Engineer: What is the target?

Analyst: A PPOX class F420-dependent oxidoreductase from a Chloroflexota bacterium, possibly just one domain of it.

Engineer: Here is its sequence: MATNGTLSAAEREFISAVRFGVLATIGHDGTPQQTVMWYDVRGDQIMMNTTADRIKRGNIQRDPRVSICIEEGYKYVTLRGVVAEIIDEPEAALNDILSLAVRYNPGTTPADHTQFLGQARQTLLIRIDRVLSNGLGG

And the starting antibody Fv: VH: EVQLVESGGGLVQPGGSLRLSCAASGFSFRYYYMSWVRQAPGKGLEWVSVINPNGPTHYADSVKGRFTISRHNSKNTLYLQMNSLRAEDTAVYYCARNFISPSVWGQGTTVTVSS VL: DIVMTQSPSFLSASVGDRVTITCRASQGTGDLYAWYQQKPGKAPKLLIYATSRLRSGVPSRFSGSGSGTEFTLTISSLQPEDFATYYCQQFTKSDRITFGQGTKLEIK

This is the structural model for those sequences.
């Protein structure tokens, strides 16, 4: 059932587990385009991290409206919202991609993920405007 | 302009308590890791604590159990509650933005623990 | 816990000199080293993060390098405004920050 951007306890528990998010953005011609993304829940928003070049050429700069689907087979949560803020301070964006890397590779530390140290990263903070879920019964 | 302004330092007796505040402005405070770092007179830098935007906290062994870091996101304010203060806690306390390599620092607030 | 040792603890050098400060960790945690400059009565200023990345606005005469347990800060041509204390910093595997004891750099 959709809510006005407020996650229920069950929805928050579901998306707080380590899962992949499918990020949908609005393409140049209005066509939806989708990418599989790491994410984390940050208060009442979703955090994702990407390279600066994708943001500069990407759909988000043209139209910040997004949708995120997070699923486990017959269970899913769909989040509709907007990219409300882009954090482009290099030190903060690096911290965020390293935190995501640790989240998706448990048992590692930030120092194990040196592949990101040379990249120009940006953090996306996505405000949730609508929540739709299915199959989250106990 | 990004700014961090610490306050709440002062003179306190051993065993006493103080609460430090750090007022943040010029950035979306609620989304950043925030740290406390201290510097005893004439000494080097010592990390004290960090708080994750979502709430999880970490502490240096020297302050664990006595100090509590917290944040109030709607007020853009970071706090450090210091209990059971000791003479060795005497230092300038800096508030800093980020964790892995703190990048923006306040000018500090001085805590003196002395009889 | 990880001990960070800087060398030298004190350095006297002339304007125009190439200066190198070394930081040695008791245990390596990858390339998450940073370098800070602190002038008397002022807060530290981040110069280098992730071992070798120069922070925006920091002069290009500053550079960082290293791997494993040994990391260096180099000032290629010392300027009068570089008179300060320099700290290295490591982010440890236990999600903590450890600083070196500092290097006081004096001109002349």
């Amino acid at each position: 059932m959709a809510t006005n951007g407020t996650l229920s306890a069950a929805e928050r528990e579901f998306i707080s587990a380590v899962r992949f998010g499918v990020l949908a953005t609005i393409g140049h011609d209005g066509t939806p385009q989708q990418t599989v993304m790491w994410y984390d829940v940050r208060g009442d928003q979703i955090m994702m991290n990407t390279t600066a070049d994708r943001i500069k050429r990407g759909n988000i700069q043209r139209d910040p409206r997004v949708s995120i689907c997070i699923e486990e087979g017959y269970k899913y949560v769909t989040l509709r919202g907007v990219v409300a803020e882009i954090i482009d301070e290099p030190e903060a964006a690096l911290n965020d991609i390293l935190s995501l890397a640790v989240r998706y590779n448990p048992g590692t530390t930030p120092a194990d993920h040196t592949q990101f140290l040379g990249q120009a990263r940006q953090t996306l903070l996505i405000r949730i405007d609508r929540v739709l879920s299915n199959g989250l019964g106990g | 302009e990004v700014q961090l302004v610490e306050s709440g330092g002062g003179l306190v007796q051993p065993g006493g308590s103080l609460r430090l505040s750090c007022a943040a402005s010029g950035f979306s405070f609620r989304y950043y890791y925030m740290s406390w770092v201290r510097q005893a007179p004439g000494k080097g830098l010592e990390w004290v604590s960090v708080i994750n935007p979502n709430g999880p906290t970490h502490y240096a062994d020297s302050v664990k159990g006595r100090f509590t870091i917290s944040r109030h996101n709607s007020k853009n304010t970071l706090y450090l509650q210091m209990n059971s203060l000791r003479a060795e806690d005497t230092a300038v306390y800096y508030c800093a933005r980020n964790f892995i390599s703190p990048s923006v620092w306040g000018q500090g607030t001085t805590v003196t623990v002395s009889s | 816990d990880i001990v960070m040792t800087q060398s030298p603890s004190f350095l006297s050098a002339s304007v125009g000199d190439r200066v190198t400060i070394t930081c040695r960790a008791s245990q390596g945690t990858g390339d998450l080293y940073a370098w800070y400059q602190q002038k008397p009565g002022k807060a530290p200023k981040l110069l280098i993060y992730a071992t070798s990345r120069l922070r925006s606005g920091v002069p290009s005469r500053f550079s960082g390098s290293g791997s494993g347990t040994e990391f260096t800060l180099t000032i290629s041509s010392l300027q009068p405004e570089d008179f300060a204390t320099y700290y290295c910093q490591q982010f440890t595997k236990s999600d903590r920050i450890t600083f070196g004891q500092g290097t006081k750099l004096e001109i002349k």

Where is the site?

Analyst: It spans strand residues around R42 and I87, the helix from P90 to S99, and the stretch from T109 to Q119. Antibody residues carry H: or L: and are numbered sequentially along each chain; target residues have no prefix. All structures and binding outcomes here are predictions, with no measurements behind them.

Engineer: What is expected of H:Y31F, in CDR-H1, against the starting reference?

Analyst: Likely improved binding, so it becomes the reference. Phenylalanine keeps the backbone hydrogen bond to R42 and still rests against R42, Q45 and L125. Tyrosine's hydrogen bond to Q45 goes, suggesting that the ring matters more than the hydroxyl.

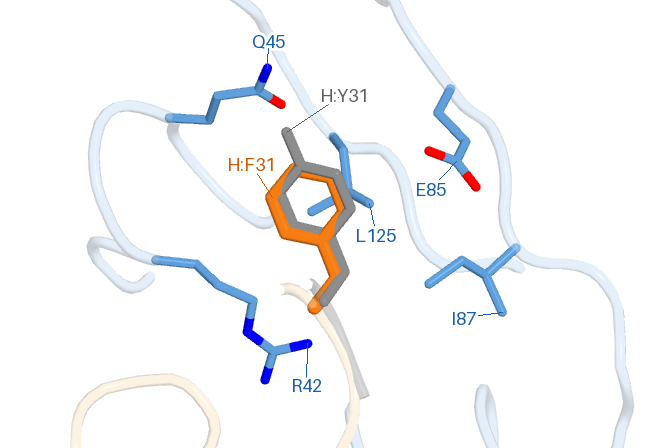
H:Y31F beside R42, Q45 and L125, with the old side chain gray, the new one orange and target residues blue. Only one of the repeated predictions is pictured each time, with dashes for its possible hydrogen bonds; a bond that most other predictions lack is treated as absent in the text.

Engineer: True or false: L:T29S with L:K93R weakens binding.

Analyst: False, it is predicted to strengthen, and both are kept. Position L:29 in CDR-L1 only grazes A111 either way. In CDR-L3, arginine preserves lysine's contact with A111 and salt bridge to D112. Its broader charged group may suit the carboxylate, but neither substitution can be credited alone.

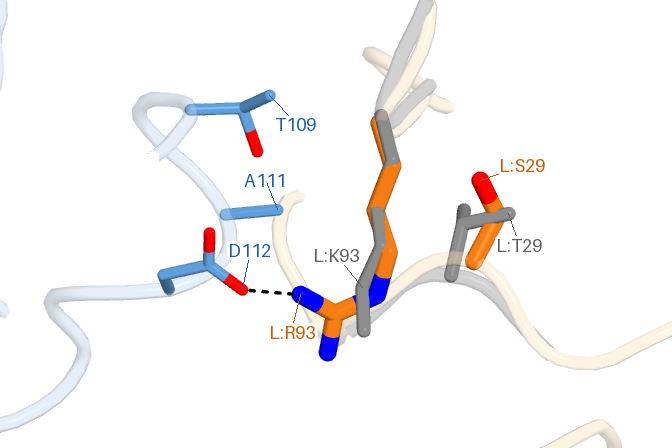
L:K93R and L:T29S with T109, A111 and D112.

Engineer: Up, down or flat for H:S28T with H:R30L, in CDR-H1?

Analyst: Down, in the prediction, so the reference stays. Threonine keeps the hydrogen bond to E85, but leucine gives up the salt bridge to D44 and merely brushes R42 and G43. H:N54 trades its bond to the G43 backbone for one to D40, and H:N98 loses its bond to E89. Removing a positive charge beside an acid is a plausible cause.

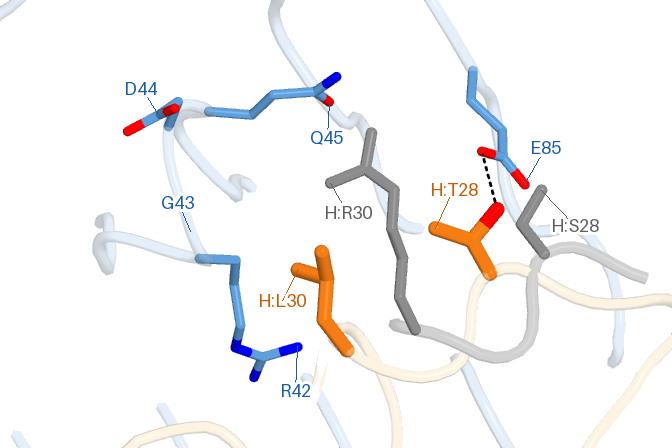
H:R30L and H:S28T near R42, D44 and E85.

Engineer: Would binding suffer with H:S103N and L:D95S?

Analyst: Yes, it is expected to suffer badly. In CDR-H3, asparagine still hydrogen-bonds to E89 and lies against E91, while L:95 in CDR-L3 remains marginal to T109 and P110. However, H:N98 loses its bond to E89 and L:R93 its contact with A111. The larger amide may disturb its neighbours, though the pairing leaves that uncertain.

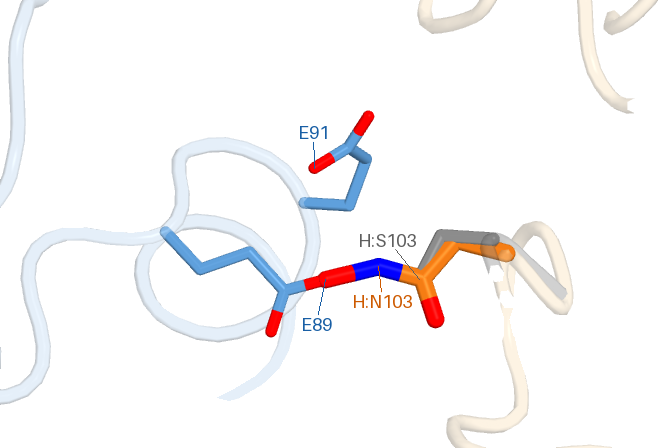
H:S103N with E89 and E91.

Engineer: Is H:N54E with H:N98R a downgrade?

Analyst: Yes, a large predicted downgrade, with no reliable placement on the target. H:N54 in CDR-H2 bonds to the backbone of V41 and G43, while H:N98 in CDR-H3 bonds to E89 and touches A92. Longer, charged side chains may fit poorly where those compact amides sit.

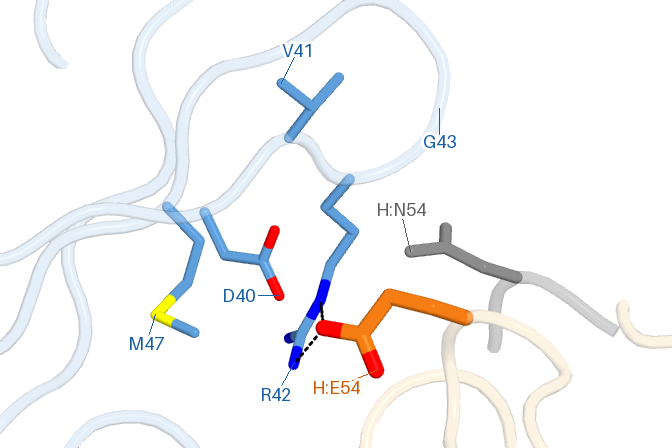
H:N54E near D40, V41, R42 and G43.

Engineer: What is the outlook for H:H58N with L:D31G?

Analyst: Binding likely improves, and this mutant becomes the reference. H:58 in CDR-H2 has no consistent target contact, L:31 in CDR-L1 just skims L117 before and after, and L:L32 loses contact with L98. The contacts don't explain the gain.

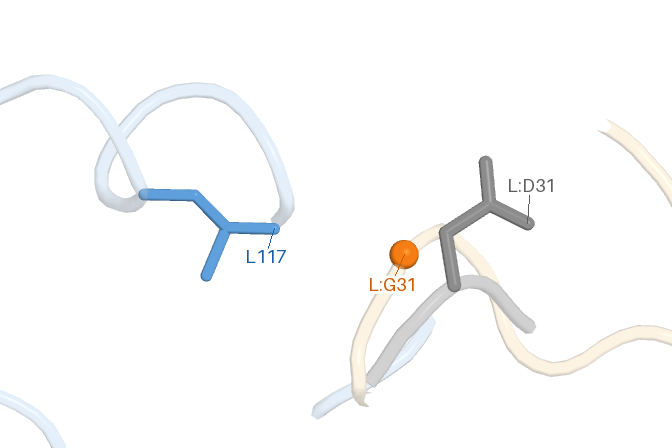
L:D31G beside L117.

Engineer: True or false: H:G55D with L:D95N makes a weaker binder.

Analyst: False; predicted binding hardly shifts, and the reference stands. H:55 in CDR-H2 stays clear of the target, and L:95 goes from brushing T109 and P110 to brushing only P110. These peripheral positions seem to tolerate this pair.

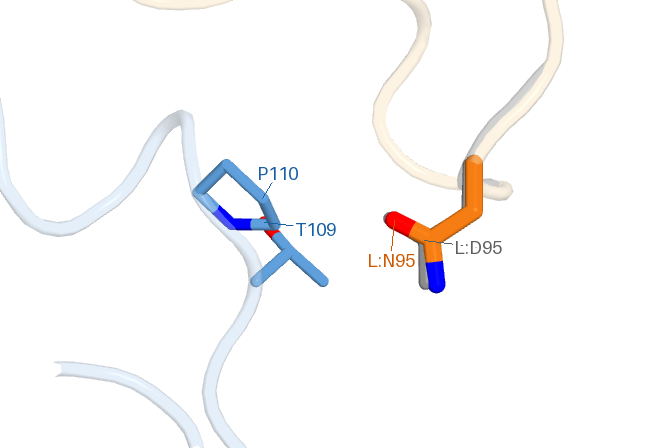
L:D95N with T109 and P110.

Engineer: Which way does H:S103A move binding?

Analyst: Sharply down, as modelled, and the complex can no longer be placed with confidence. Serine bonds to E89 and sits against E91. Alanine lacks only the hydroxyl, which points to that group as important.

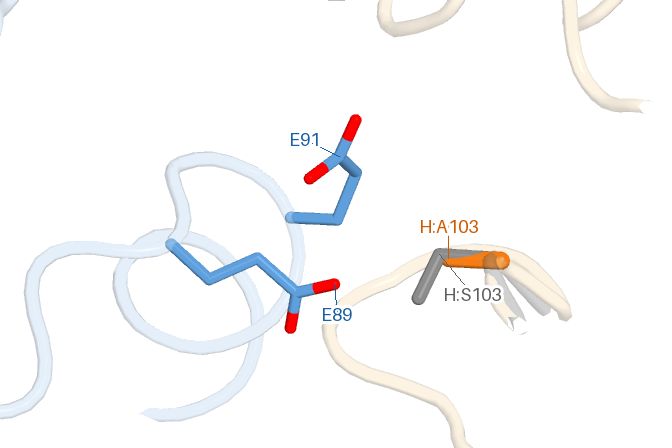
H:S103A overlaid on the reference pose, with E89 and E91.

Engineer: Would H:Y33P with L:R53S hurt binding?

Analyst: Yes, severely, by prediction. H:Y33 in CDR-H1 leans on N95, and L:R53 in CDR-L2 bonds to the backbone of L117 and Q119. Neither shorter replacement holds a contact. The binder shifts, losing the H:N54 bond to G43 and the bonds from H:N98 and H:S103 to E89. Either substitution could be responsible.

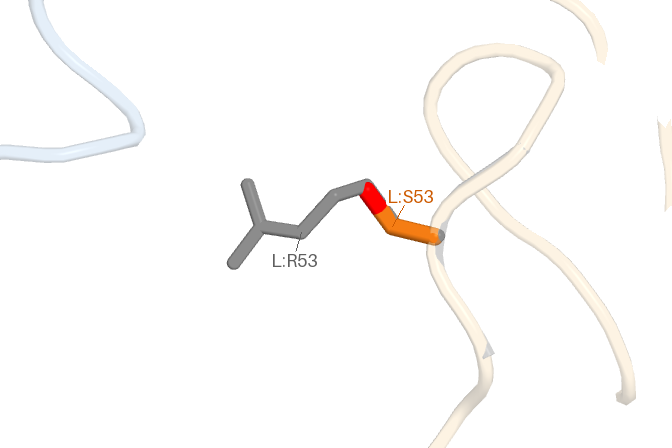
L:R53S, with the earlier binder overlaid on the mutant's pose and no target residues drawn.

Engineer: Should H:S103G count as a downgrade?

Analyst: Yes, a steep one in the computed outcome. Glycine loses the E89 bond and scarcely reaches E91. Alanine also fares badly, as does the asparagine mutant despite keeping that bond, so the position seems to need both small size and a hydrogen-bond donor.

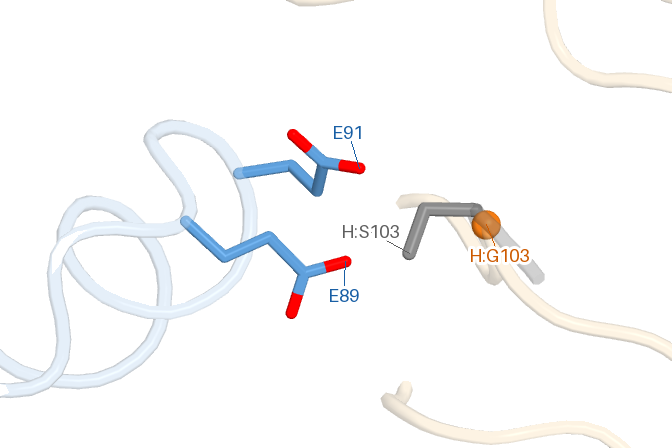
H:S103G with E89 and E91.

Engineer: How should H:F31M with L:G31S compare with the reference?

Analyst: Binding is likely impaired. Methionine keeps the contacts with R42, Q45 and L125, and serine, like glycine, only grazes L117, but H:I100 loses its backbone bond to N95. A rigid ring may suit H:31 better than a flexible chain, though the light-chain substitution could equally be the cause.

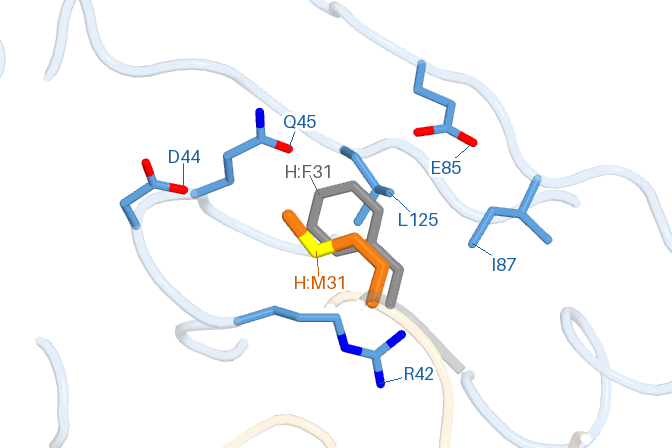
H:F31M among R42, Q45, I87 and L125.

Engineer: True or false: H:N54Y with L:R93F weakens binding.

Analyst: True, it is predicted to be much weaker, without a dependable docked arrangement. Tyrosine replaces the amide that bonds to V41 and G43, and phenylalanine cannot form a salt bridge with D112. Both polar sites may be poor homes for bulky rings.

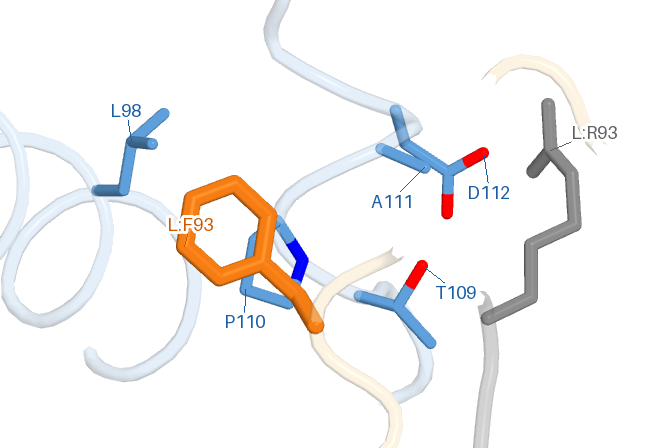
L:R93F overlaid on the reference pose, near P110, A111 and D112.

Engineer: Up, down or flat for the framework substitution L:Y49K?

Analyst: Far down in the model, with no trustworthy pose. Tyrosine covers P90, E91 and L94. Lysine might seem a match for E91, but this patch apparently needs a broad, largely nonpolar surface more than another charge.

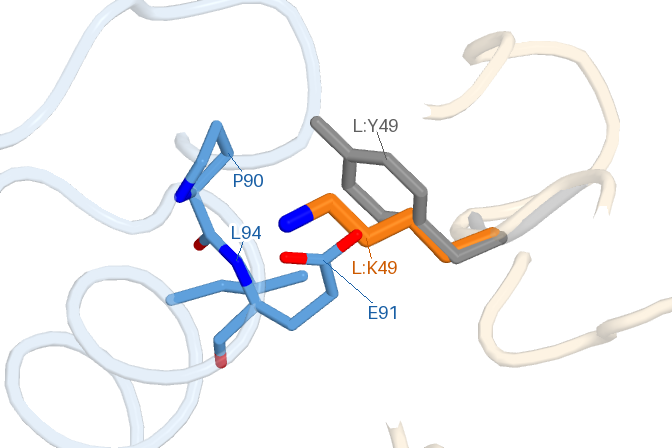
L:Y49K overlaid on the reference pose, with P90, E91 and L94.

Engineer: Does binding suffer with H:S101L and L:G30L?

Analyst: Yes, a heavy loss is expected, and the pose becomes uncertain. H:S101 in CDR-H3 lightly touches E91, as L:G30 in CDR-L1 does A111, T114 and L117. Light contact need not mean spare room: leucine may crowd either spot or distort its loop.

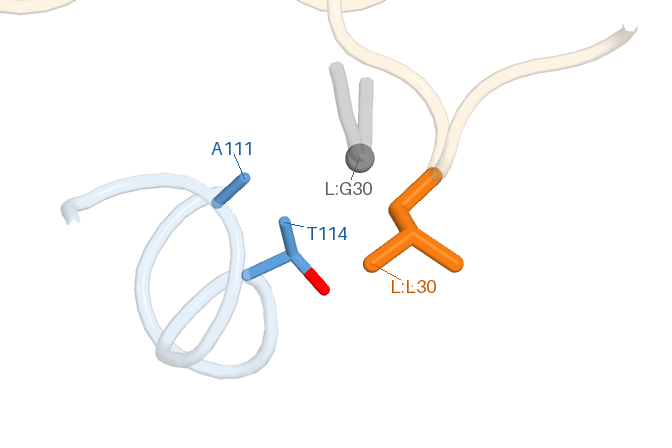
L:G30L with A111 and T114.

Engineer: Which design is best overall?

Analyst: The one carrying H:Y31F, H:H58N, L:T29S, L:D31G and L:K93R. Its modelled interface is confident, and it is predicted to bind far better than the start.

Its sequence is: VH: EVQLVESGGGLVQPGGSLRLSCAASGFSFRFYYMSWVRQAPGKGLEWVSVINPNGPTNYADSVKGRFTISRHNSKNTLYLQMNSLRAEDTAVYYCARNFISPSVWGQGTTVTVSS VL: DIVMTQSPSFLSASVGDRVTITCRASQGSGGLYAWYQQKPGKAPKLLIYATSRLRSGVPSRFSGSGSGTEFTLTISSLQPEDFATYYCQQFTRSDRITFGQGTKLEIK

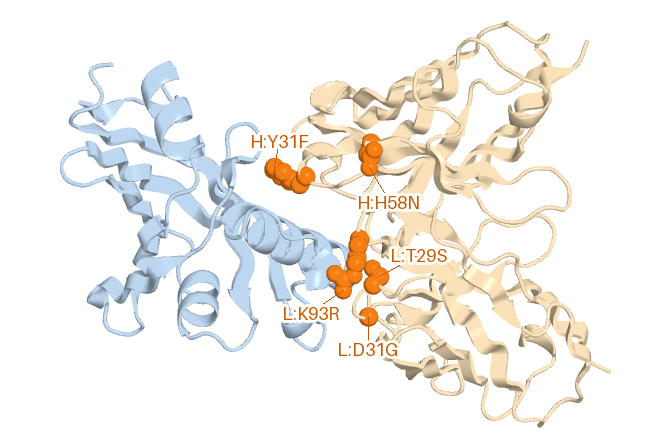
The final complex, with the target pale blue, the binder pale orange and the substituted side chains as orange spheres.

Engineer: What does this target want from a binder?

Analyst: The predictions favor phenylalanine at H:31 against R42, Q45 and L125, tyrosine at L:49 over P90 and L94, and serine at H:103 for E89. Paired substitutions suggest, less firmly, keeping asparagine at H:54 and H:98, tyrosine at H:33, and arginine at H:30, L:53 and L:93. Untested but present throughout are H:R97 and L:R55, pairing with E89 and E91, and the nonpolar contacts of H:I100 and L:L32 around P110.

The predictions argue against replacing H:S103, putting lysine at L:49, swapping the compact amides for long or bulky side chains, and adding bulk at H:101 and L:30 together.